# A nanobody against a GST N-terminal domain protein

The target was a GST N-terminal domain-containing protein from Novosphingobium, possibly a single domain of it. Its site combined loops, a strand and several helices, and mixed charged side chains with nonpolar patches.

Target sequence: MTDPFRPVLYLKSTCPHCLKLRIFLLEAGLLDRFEQRIFTQGDDAEAAIRAELALHFDKVTFPTVQYEPGRFMKDSDAIIAHYAAEAGLDSARLPVFAAYAGSVLPKYMEVRKELNALKQDT

Starting nanobody: EVQLQESGGGLVQAGGSLRLSCAASGSNFILLNAGWYRQAPGKQREVVAVITSGGSTNYVDSVKGRFTISRDNAKNTVYLQMNSLKPEDTAVYYCNVDIIDRGDYDEWGKGTLVTVSS

Predicted complex (target, then binder):
Amino acid sequence: MTDPFRPVLYLKSTCPHCLKLRIFLLEAGLLDRFEQRIFTQGDDAEAAIRAELALHFDKVTFPTVQYEPGRFMKDSDAIIAHYAAEAGLDSARLPVFAAYAGSVLPKYMEVRKELNALKQDT
Amino acid sequence: EVQLQESGGGLVQAGGSLRLSCAASGSNFILLNAGWYRQAPGKQREVVAVITSGGSTNYVDSVKGRFTISRDNAKNTVYLQMNSLKPEDTAVYYCNVDIIDRGDYDEWGKGTLVTVSS
Repeated sequence: MTDPFRPVLYLKSTCPHCLKLRIFLLEAGLLDRFEQRIFTQGDDAEAAIRAELALHFDKVTFPTVQYEPGRFMKDSDAIIAHYAAEAGLDSARLPVFAAYAGSVLPKYMEVRKELNALKQDT
Repeated sequence: EVQLQESGGGLVQAGGSLRLSCAASGSNFILLNAGWYRQAPGKQREVVAVITSGGSTNYVDSVKGRFTISRDNAKNTVYLQMNSLKPEDTAVYYCNVDIIDRGDYDEWGKGTLVTVSS
């Protein structure tokens, strides 16, 4: 019997979409399945993570998952939907995830977009 | 989509100063953290300085006390003030800005060459 592939998460520690995915996986009881490659901008892990993903993508984004050998998926919502379907879970019923993804993060994005729009006038 | 315009590179004598600028423009983006990176010939790109959206800064040890990263949030612009330049600071300097849209991704500038002559 061959060991199954352990999927790999590529994460930026300060990324709110990365946190969204990590909250989902943790609350769903799935996070321990993954090898996590995490960096904070400026740390020793950053260059290696970016170089690995650049072999596969012209534009590197976070989060990214290698869900099978050589096969990658980007977009936090797509990744969440994939693993929620695999586990037979409705992510909307996970209360900590729902609070972050449905309320906190959208409000943060709204406020930041409004701020950036005001700065464009100067 | 976001466009980055870097400026301020050039040739300078050791001990001199340069100020690099990186202006971000475009629609539908949120500028979070930013940084300056550099790549000397034949070497990997390395971090020089990073600044958070709130203004906290970090520097690689080799530039502490000589380089200062700053930002003007009103102009979506990041600066690198480089003082007491040394020949080993010679590199192409790249601006990196942290963009939040559907995912967290970076935009990189095309780079600006800094040459420090001894």

All structures and changes in binding described here were predicted by computation, not measured. Numbering ran sequentially along each chain, not by an antibody scheme. Each candidate carried edits to the nanobody and was compared with the baseline, the best design up to that point.

## CDR3 and CDR1 across the site

The first candidate combined L32I, D98K and R102K. Leu32 had packed against target Tyr108, Asp98 had formed a salt bridge with target Lys12, and Arg102 had grazed target His17 and Asp75. Predicted affinity fell, and no reliable pose emerged. A lysine facing target Lys12 would turn attraction into repulsion, a plausible cause, although the other edits may have contributed.

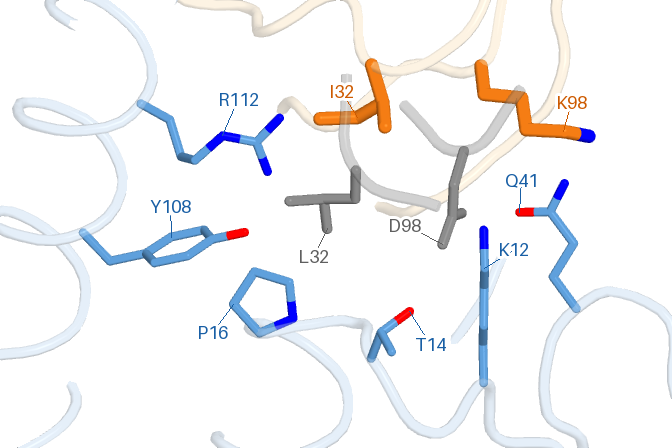
D98K and L32I near target Lys12 and Tyr108, with old side chains gray, new ones orange and target residues blue. Throughout, dashed lines are the polar contacts of just the one model drawn; the text goes by what most predictions agree on, which may be fewer bonds.

N33K and Y105F came next. Asn33 had brushed target Thr14 and Gln41, while Tyr105 had rested on target Lys59 and Thr61. The pair lowered predicted affinity and left the pose uncertain. Either the added charge or the missing hydroxyl could have been responsible.

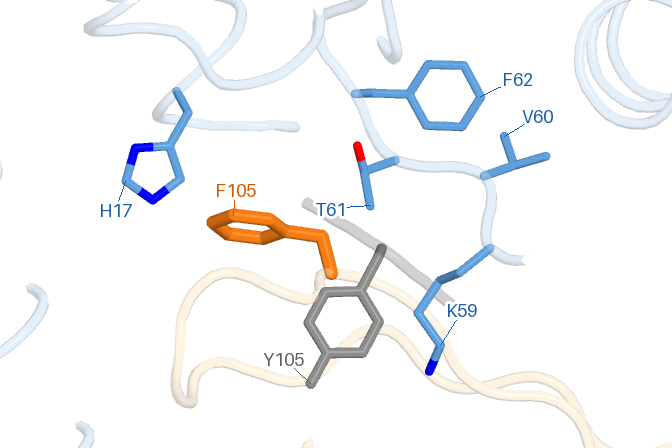
Y105F near target Lys59 and Thr61, with the variant laid onto the earlier pose.

Another candidate joined Y105E, at that same tyrosine, to F29H and D101M. The backbones of Phe29 and Asp101 had hydrogen-bonded to target Asn116 and His17, respectively. Predicted affinity dropped, again without a dependable pose. Glutamate might have paired with target Lys59, but it lacked the ring's broad packing surface, which perhaps mattered more.

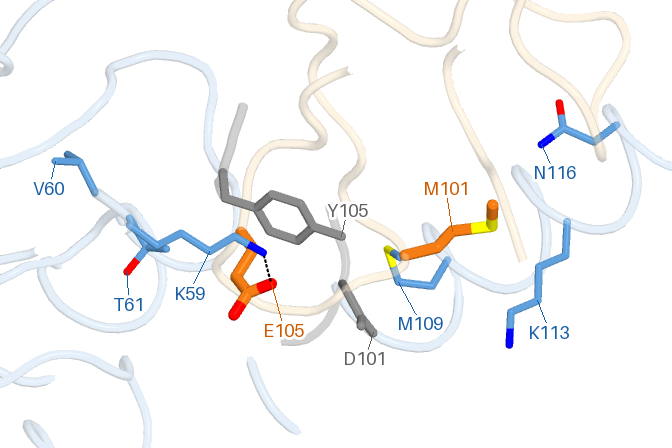
Y105E and D101M with target Lys59, Thr61, Met109 and Lys113.

G26D and L31E placed acids in CDR1, where the Gly26 backbone had bonded to target Gln120 and Leu31 had only skimmed target Arg112. Predicted affinity stayed about level, so the baseline stood. With the pose unresolved, there was no evidence that Glu31 paired with the arginine.

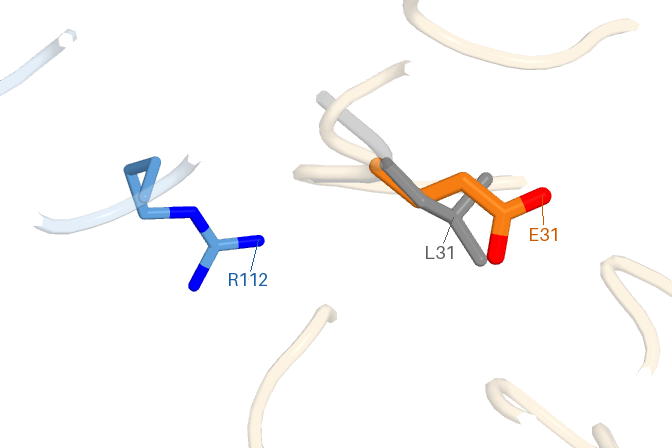
L31E beside target Arg112.

I100M changed a single side chain, which had packed against target Pro16 and Met109. Predicted affinity fell, and the nanobody could not be placed with confidence. Methionine is also nonpolar, so this patch probably favored the compact, branched shape of isoleucine over a flexible chain.

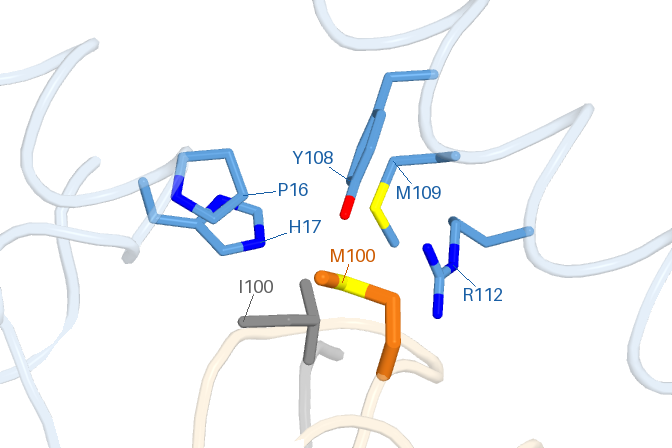
I100M among target Pro16, Met109 and Arg112.

## CDR3 from Gln41 to Phe62

N96H and G103S replaced an asparagine hydrogen-bonded to target Gln41 and a glycine lying lightly against target His17 and Phe62. There was little change in predicted affinity, and neither edit was kept. The pose shifted, and His96 made no lasting contact. Binder Tyr37 lost its bonds to target Gln41 and Glu46, while binder Asp98 bonded to Gln41 and binder Asn28 to target Lys113. Gains and losses seemingly cancelled.

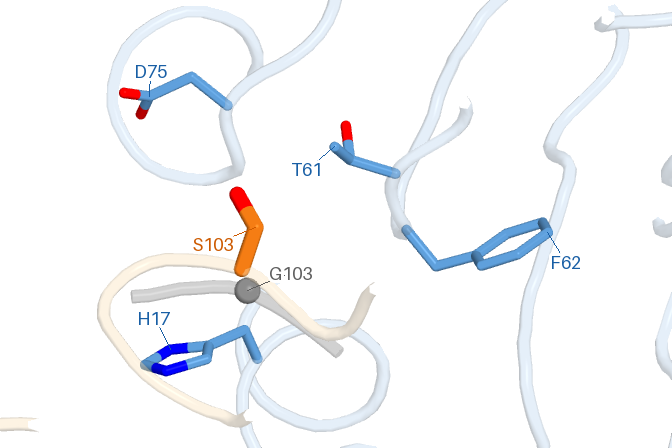
G103S near target His17, Thr61, Phe62 and Asp75.

N96Q alone lengthened the amide that bonded to target Gln41. Predicted affinity held roughly steady, leaving the baseline in place. Gln96 preserved the bond, although binder Phe29 and Asn73 lost backbone bonds elsewhere. Position 96 appeared tolerant of these polar replacements.

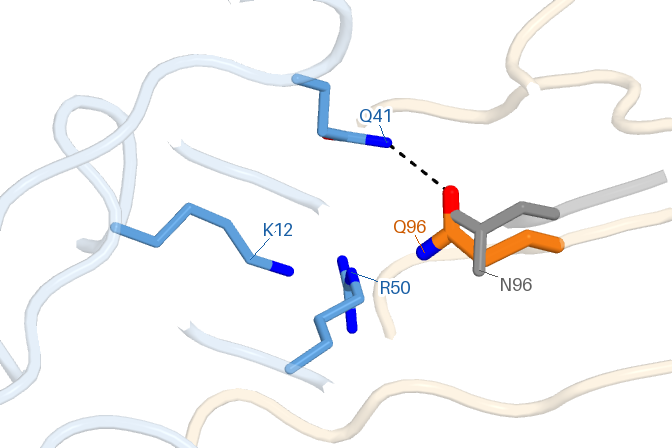
N96Q with target Lys12, Gln41 and Arg50.

S53P, Y105N and D106N were tested together. Ser53 had no regular partner, Tyr105 had lain on target Lys59 and Thr61, and Asp106 had formed salt bridges with target Lys12 and Arg50. Predicted affinity declined, with no trustworthy pose. Losing the ring or neutralizing the acid could explain this, as could a proline constraining CDR2.

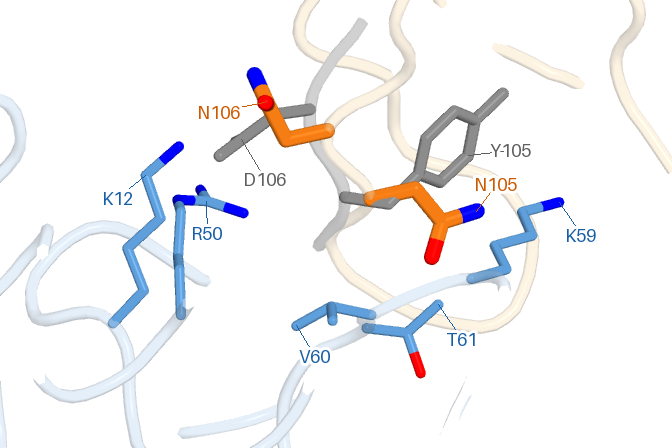
Y105N and D106N near target Lys12, Arg50, Lys59 and Thr61.

The next candidate carried F29N, D98L and D104W. The Phe29 backbone had bonded to target Asn116, and both aspartates had paired with target Lys12. Asp104 had also packed on target Cys15 and Phe62, bonding backbone to backbone with the latter. The result was a fall in predicted affinity and an unsettled pose. Nonpolar replacements probably left the lysine poorly compensated, and tryptophan may have been too bulky.

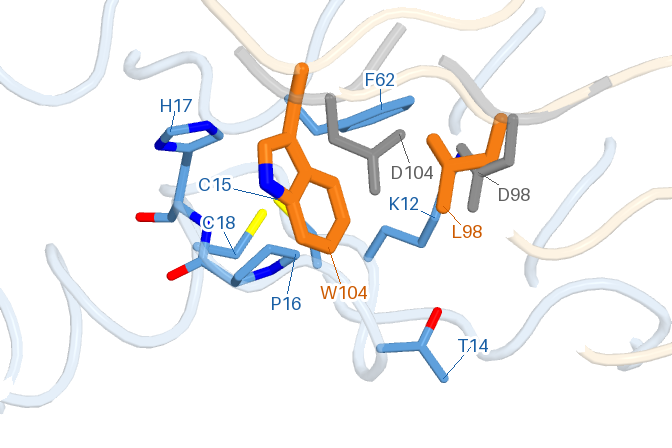
D104W and D98L near target Lys12, Cys15 and Phe62, with the variant laid onto the earlier pose.

## The base of CDR1 and neighboring CDR2

A34L enlarged a residue that had made only glancing contact with target Gln41. Predicted affinity rose sharply, and this became the baseline. Leu34 itself had no steady target contact, but the pose shifted. Binder Asn28 now packed against target Asn116 and Lys119 and took over from binder Phe29 in bonding to Asn116, while some other contacts lapsed. The effect was presumably indirect, with leucine perhaps filling space within the nanobody and repositioning CDR1.

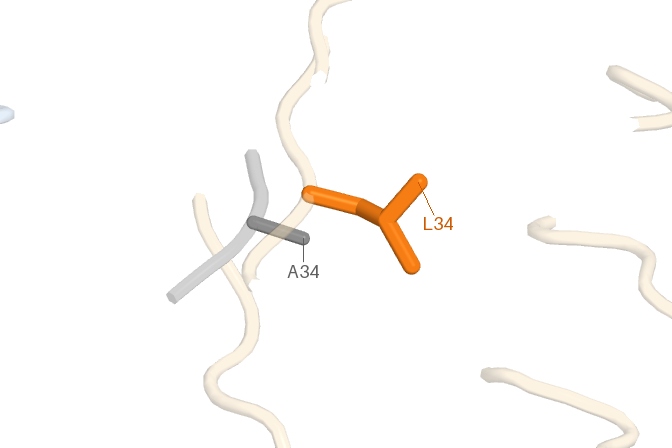
A34L, with no target residue close enough to be drawn.

L32H and N58V followed. Leu32 by then had no consistent partner, and Asn58 sat at the edge of target Gln41. Predicted affinity rose again, and both edits were carried forward. His32 grazed target Arg112 and Val58 grazed target Gly42. The backbone of binder Leu31 gained a bond to Arg112, while binder Asn28 released target Asn116. A reseated CDR1 may have helped, but neither edit could be credited alone.

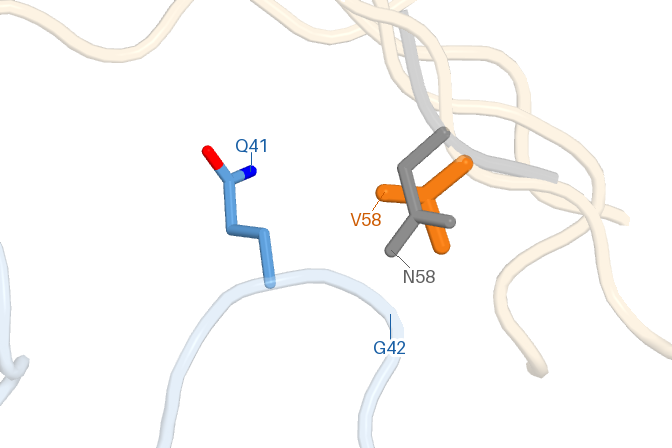
N58V beside target Gln41 and Gly42.

## CDR3 against Pro16, His17 and Phe62

R102S and G103I altered adjacent residues. Arg102 had bonded through its backbone to target His17, and Gly103 had brushed target His17 and Phe62. Predicted affinity fell steeply. Yet Ser102 retained the backbone bond, and Ile103 lightly met target His17 and Thr61, so the contacts did not explain the loss.

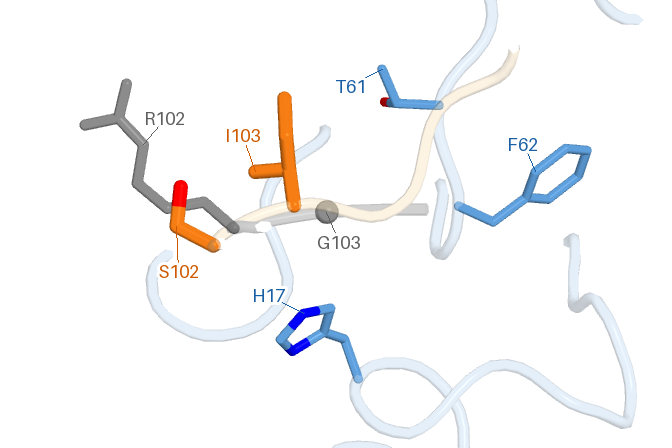
R102S and G103I near target His17, Thr61 and Phe62.

I100Q was paired with D104V. Ile100 had covered target Pro16, Met109 and Arg112, while Asp104 still paired with target Lys12 and packed on Cys15 and Phe62. A large fall in predicted affinity followed. Gln100 gained hydrogen bonds to target Tyr108 and Arg112 but left Met109, and Val104 kept the backbone bond to Phe62 but left Lys12. The new bonds apparently could not repay the lost packing or the loss of a polar group beside the lysine.

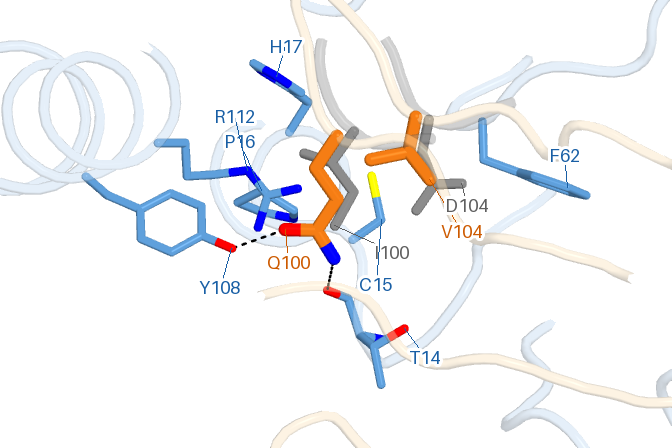
D104V and I100Q with target Cys15, Pro16, Phe62, Tyr108 and Arg112.

H32N and D104N replaced the histidine grazing target Arg112 and that same aspartate. Predicted affinity rose, making this the baseline. Asn32 lay lightly against target Thr14 and Arg112. Asn104 gave up the salt bridge but kept packing on target Lys12 and Cys15, along with the backbone bond to Phe62. The charge at 104 was therefore dispensable here. Binder Asp98 and Asp106 already served the lysine, so a neutral residue of similar shape may have eased crowding among acids, though H32N could equally have supplied the gain.

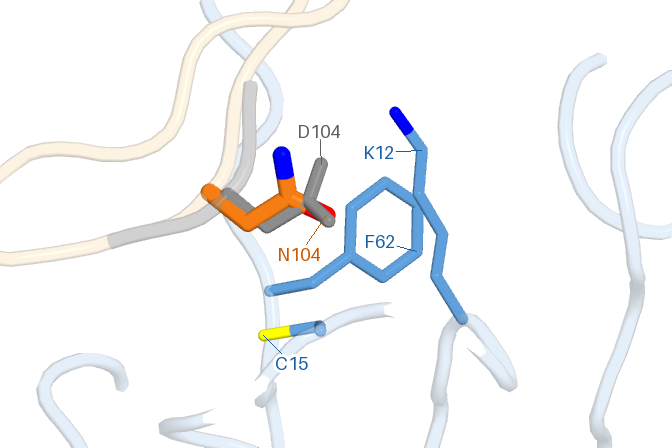
D104N among target Lys12, Cys15 and Phe62.

## The C-terminal helix and the flank of CDR3

L31N was combined with Y105F. The Leu31 backbone had bonded to target Arg112, and Tyr105 had packed on target Lys59 and Thr61. Predicted affinity dropped a long way. Those contacts nevertheless survived, and Asn31 added packing on target Leu115. The cost may have come from putting an amide against that nonpolar side chain or from removing the tyrosine hydroxyl, but the contacts could not decide it.

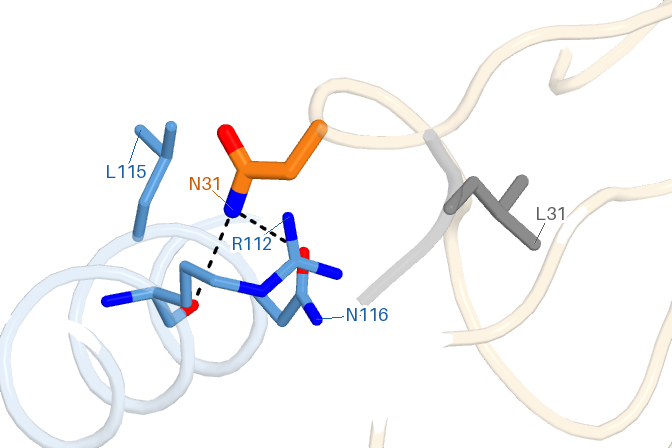
L31N near target Arg112, Leu115 and Asn116, with the old binder laid onto the new pose.

I30R, D101E and G103I arrived together. Ile30 had packed on target Met109, Arg112 and Lys113, the Asp101 backbone had bonded to target His17, and Gly103 had skimmed His17 and target Phe62. Predicted affinity rose, and all three edits entered the baseline. Arg30 reached the backbone of target Leu115 and Leu118 with hydrogen bonds and packed on Gln120, which also gained a bond from the backbone of binder Ala74. Glu101 kept its bond, and Ile103 made only light contact.

Arginine suits the exposed carbonyls at a helix end, making it a plausible but unproven source of the gain. G103I had now appeared in both a rise and a fall, which pointed toward R102S as the earlier liability.

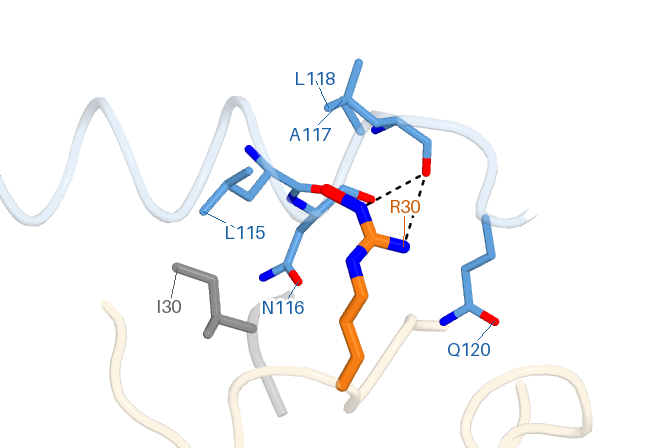
I30R near target Leu115, Leu118 and Gln120, with the old binder laid onto the new pose.

I103V and D106T changed the isoleucine brushing target His17 and Thr61 and the aspartate bridging target Lys12 and Arg50. Predicted affinity fell heavily. Val103 packed on Thr61, but Thr106 offered only a hydrogen bond to Arg50, and binder Asn104 lost packing on target Phe62. The missing salt bridges were the likeliest cause, consistent with the earlier fall involving D106N.

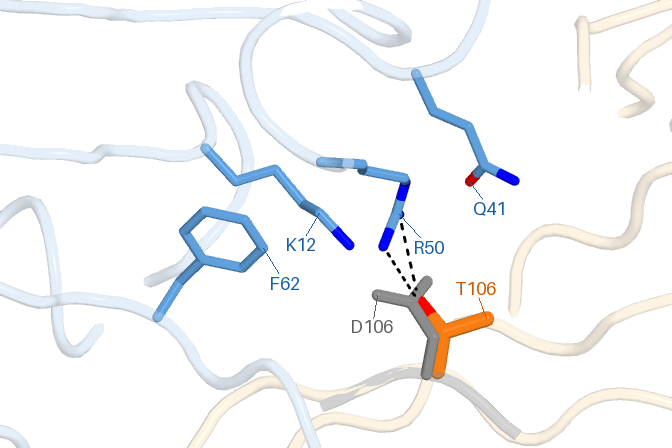
D106T with target Lys12 and Arg50.

L31D, on its own, replaced a leucine that now packed on target Arg112, Leu115 and Asn116 and bonded to Arg112 through its backbone. Predicted affinity plunged, and no credible pose remained. Despite the nearby arginine, this spot seemed to need nonpolar packing. That reading fitted L31N, and also the tolerance of L31E earlier, when the leucine had scarcely reached the target.

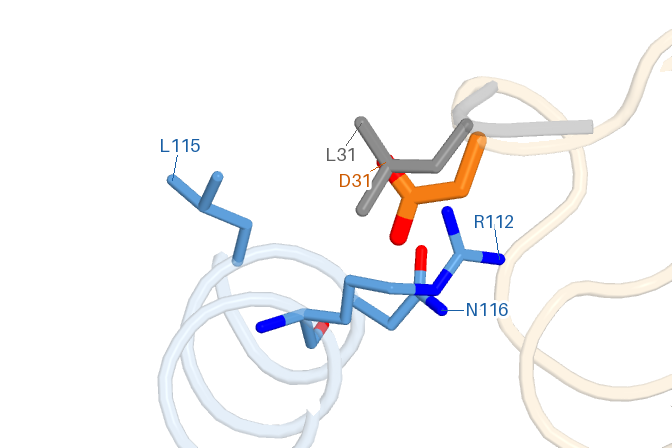
L31D near target Arg112, Leu115 and Asn116, with the variant laid onto the earlier pose.

## The whole interface

The best design carried I30R, L32N, A34L, N58V, D101E, G103I and D104N. Its predicted affinity was far above that of the start, and its interface was modelled with confidence.

Final nanobody: EVQLQESGGGLVQAGGSLRLSCAASGSNFRLNNLGWYRQAPGKQREVVAVITSGGSTVYVDSVKGRFTISRDNAKNTVYLQMNSLKPEDTAVYYCNVDIIERINYDEWGKGTLVTVSS

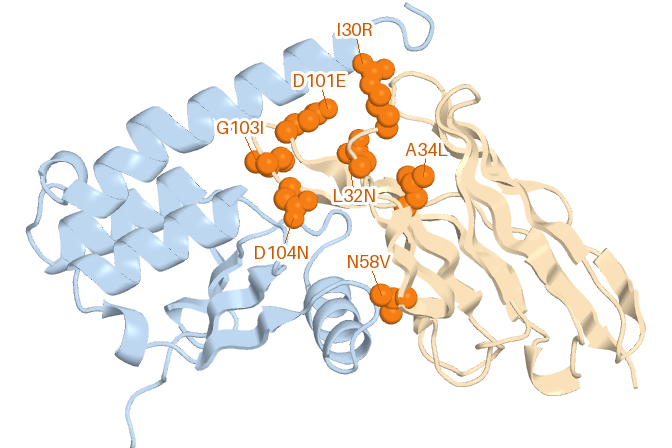
The final complex, with the target pale blue, the binder pale orange and side chains that differ from the start as orange spheres.

Around target Lys12 and Arg50, the predictions favored acids at binder positions 98 and 106, with a small polar residue at 104, where asparagine kept the backbone bond to target Phe62. They favored Ile100 against target Pro16 and Met109, and Tyr105 against target Lys59. Binder Arg102, which ended in a salt bridge with target Asp75, also looked worth keeping. Binder Tyr37 and Asn96 supplied hydrogen bonds to target Gln41, though position 96 tolerated change.

At the target's C-terminal helix, the preferred design used binder Leu31 for packing and Arg30 for bonds to the backbone, with Leu34 apparently helping from behind the interface. The predictions argued against removing the acids at 98 and 106, large or nonpolar residues at 104, replacing Ile100 or Tyr105, and short polar residues at 31. Of these warnings, only those about Ile100 and Leu31 rested on edits tested alone.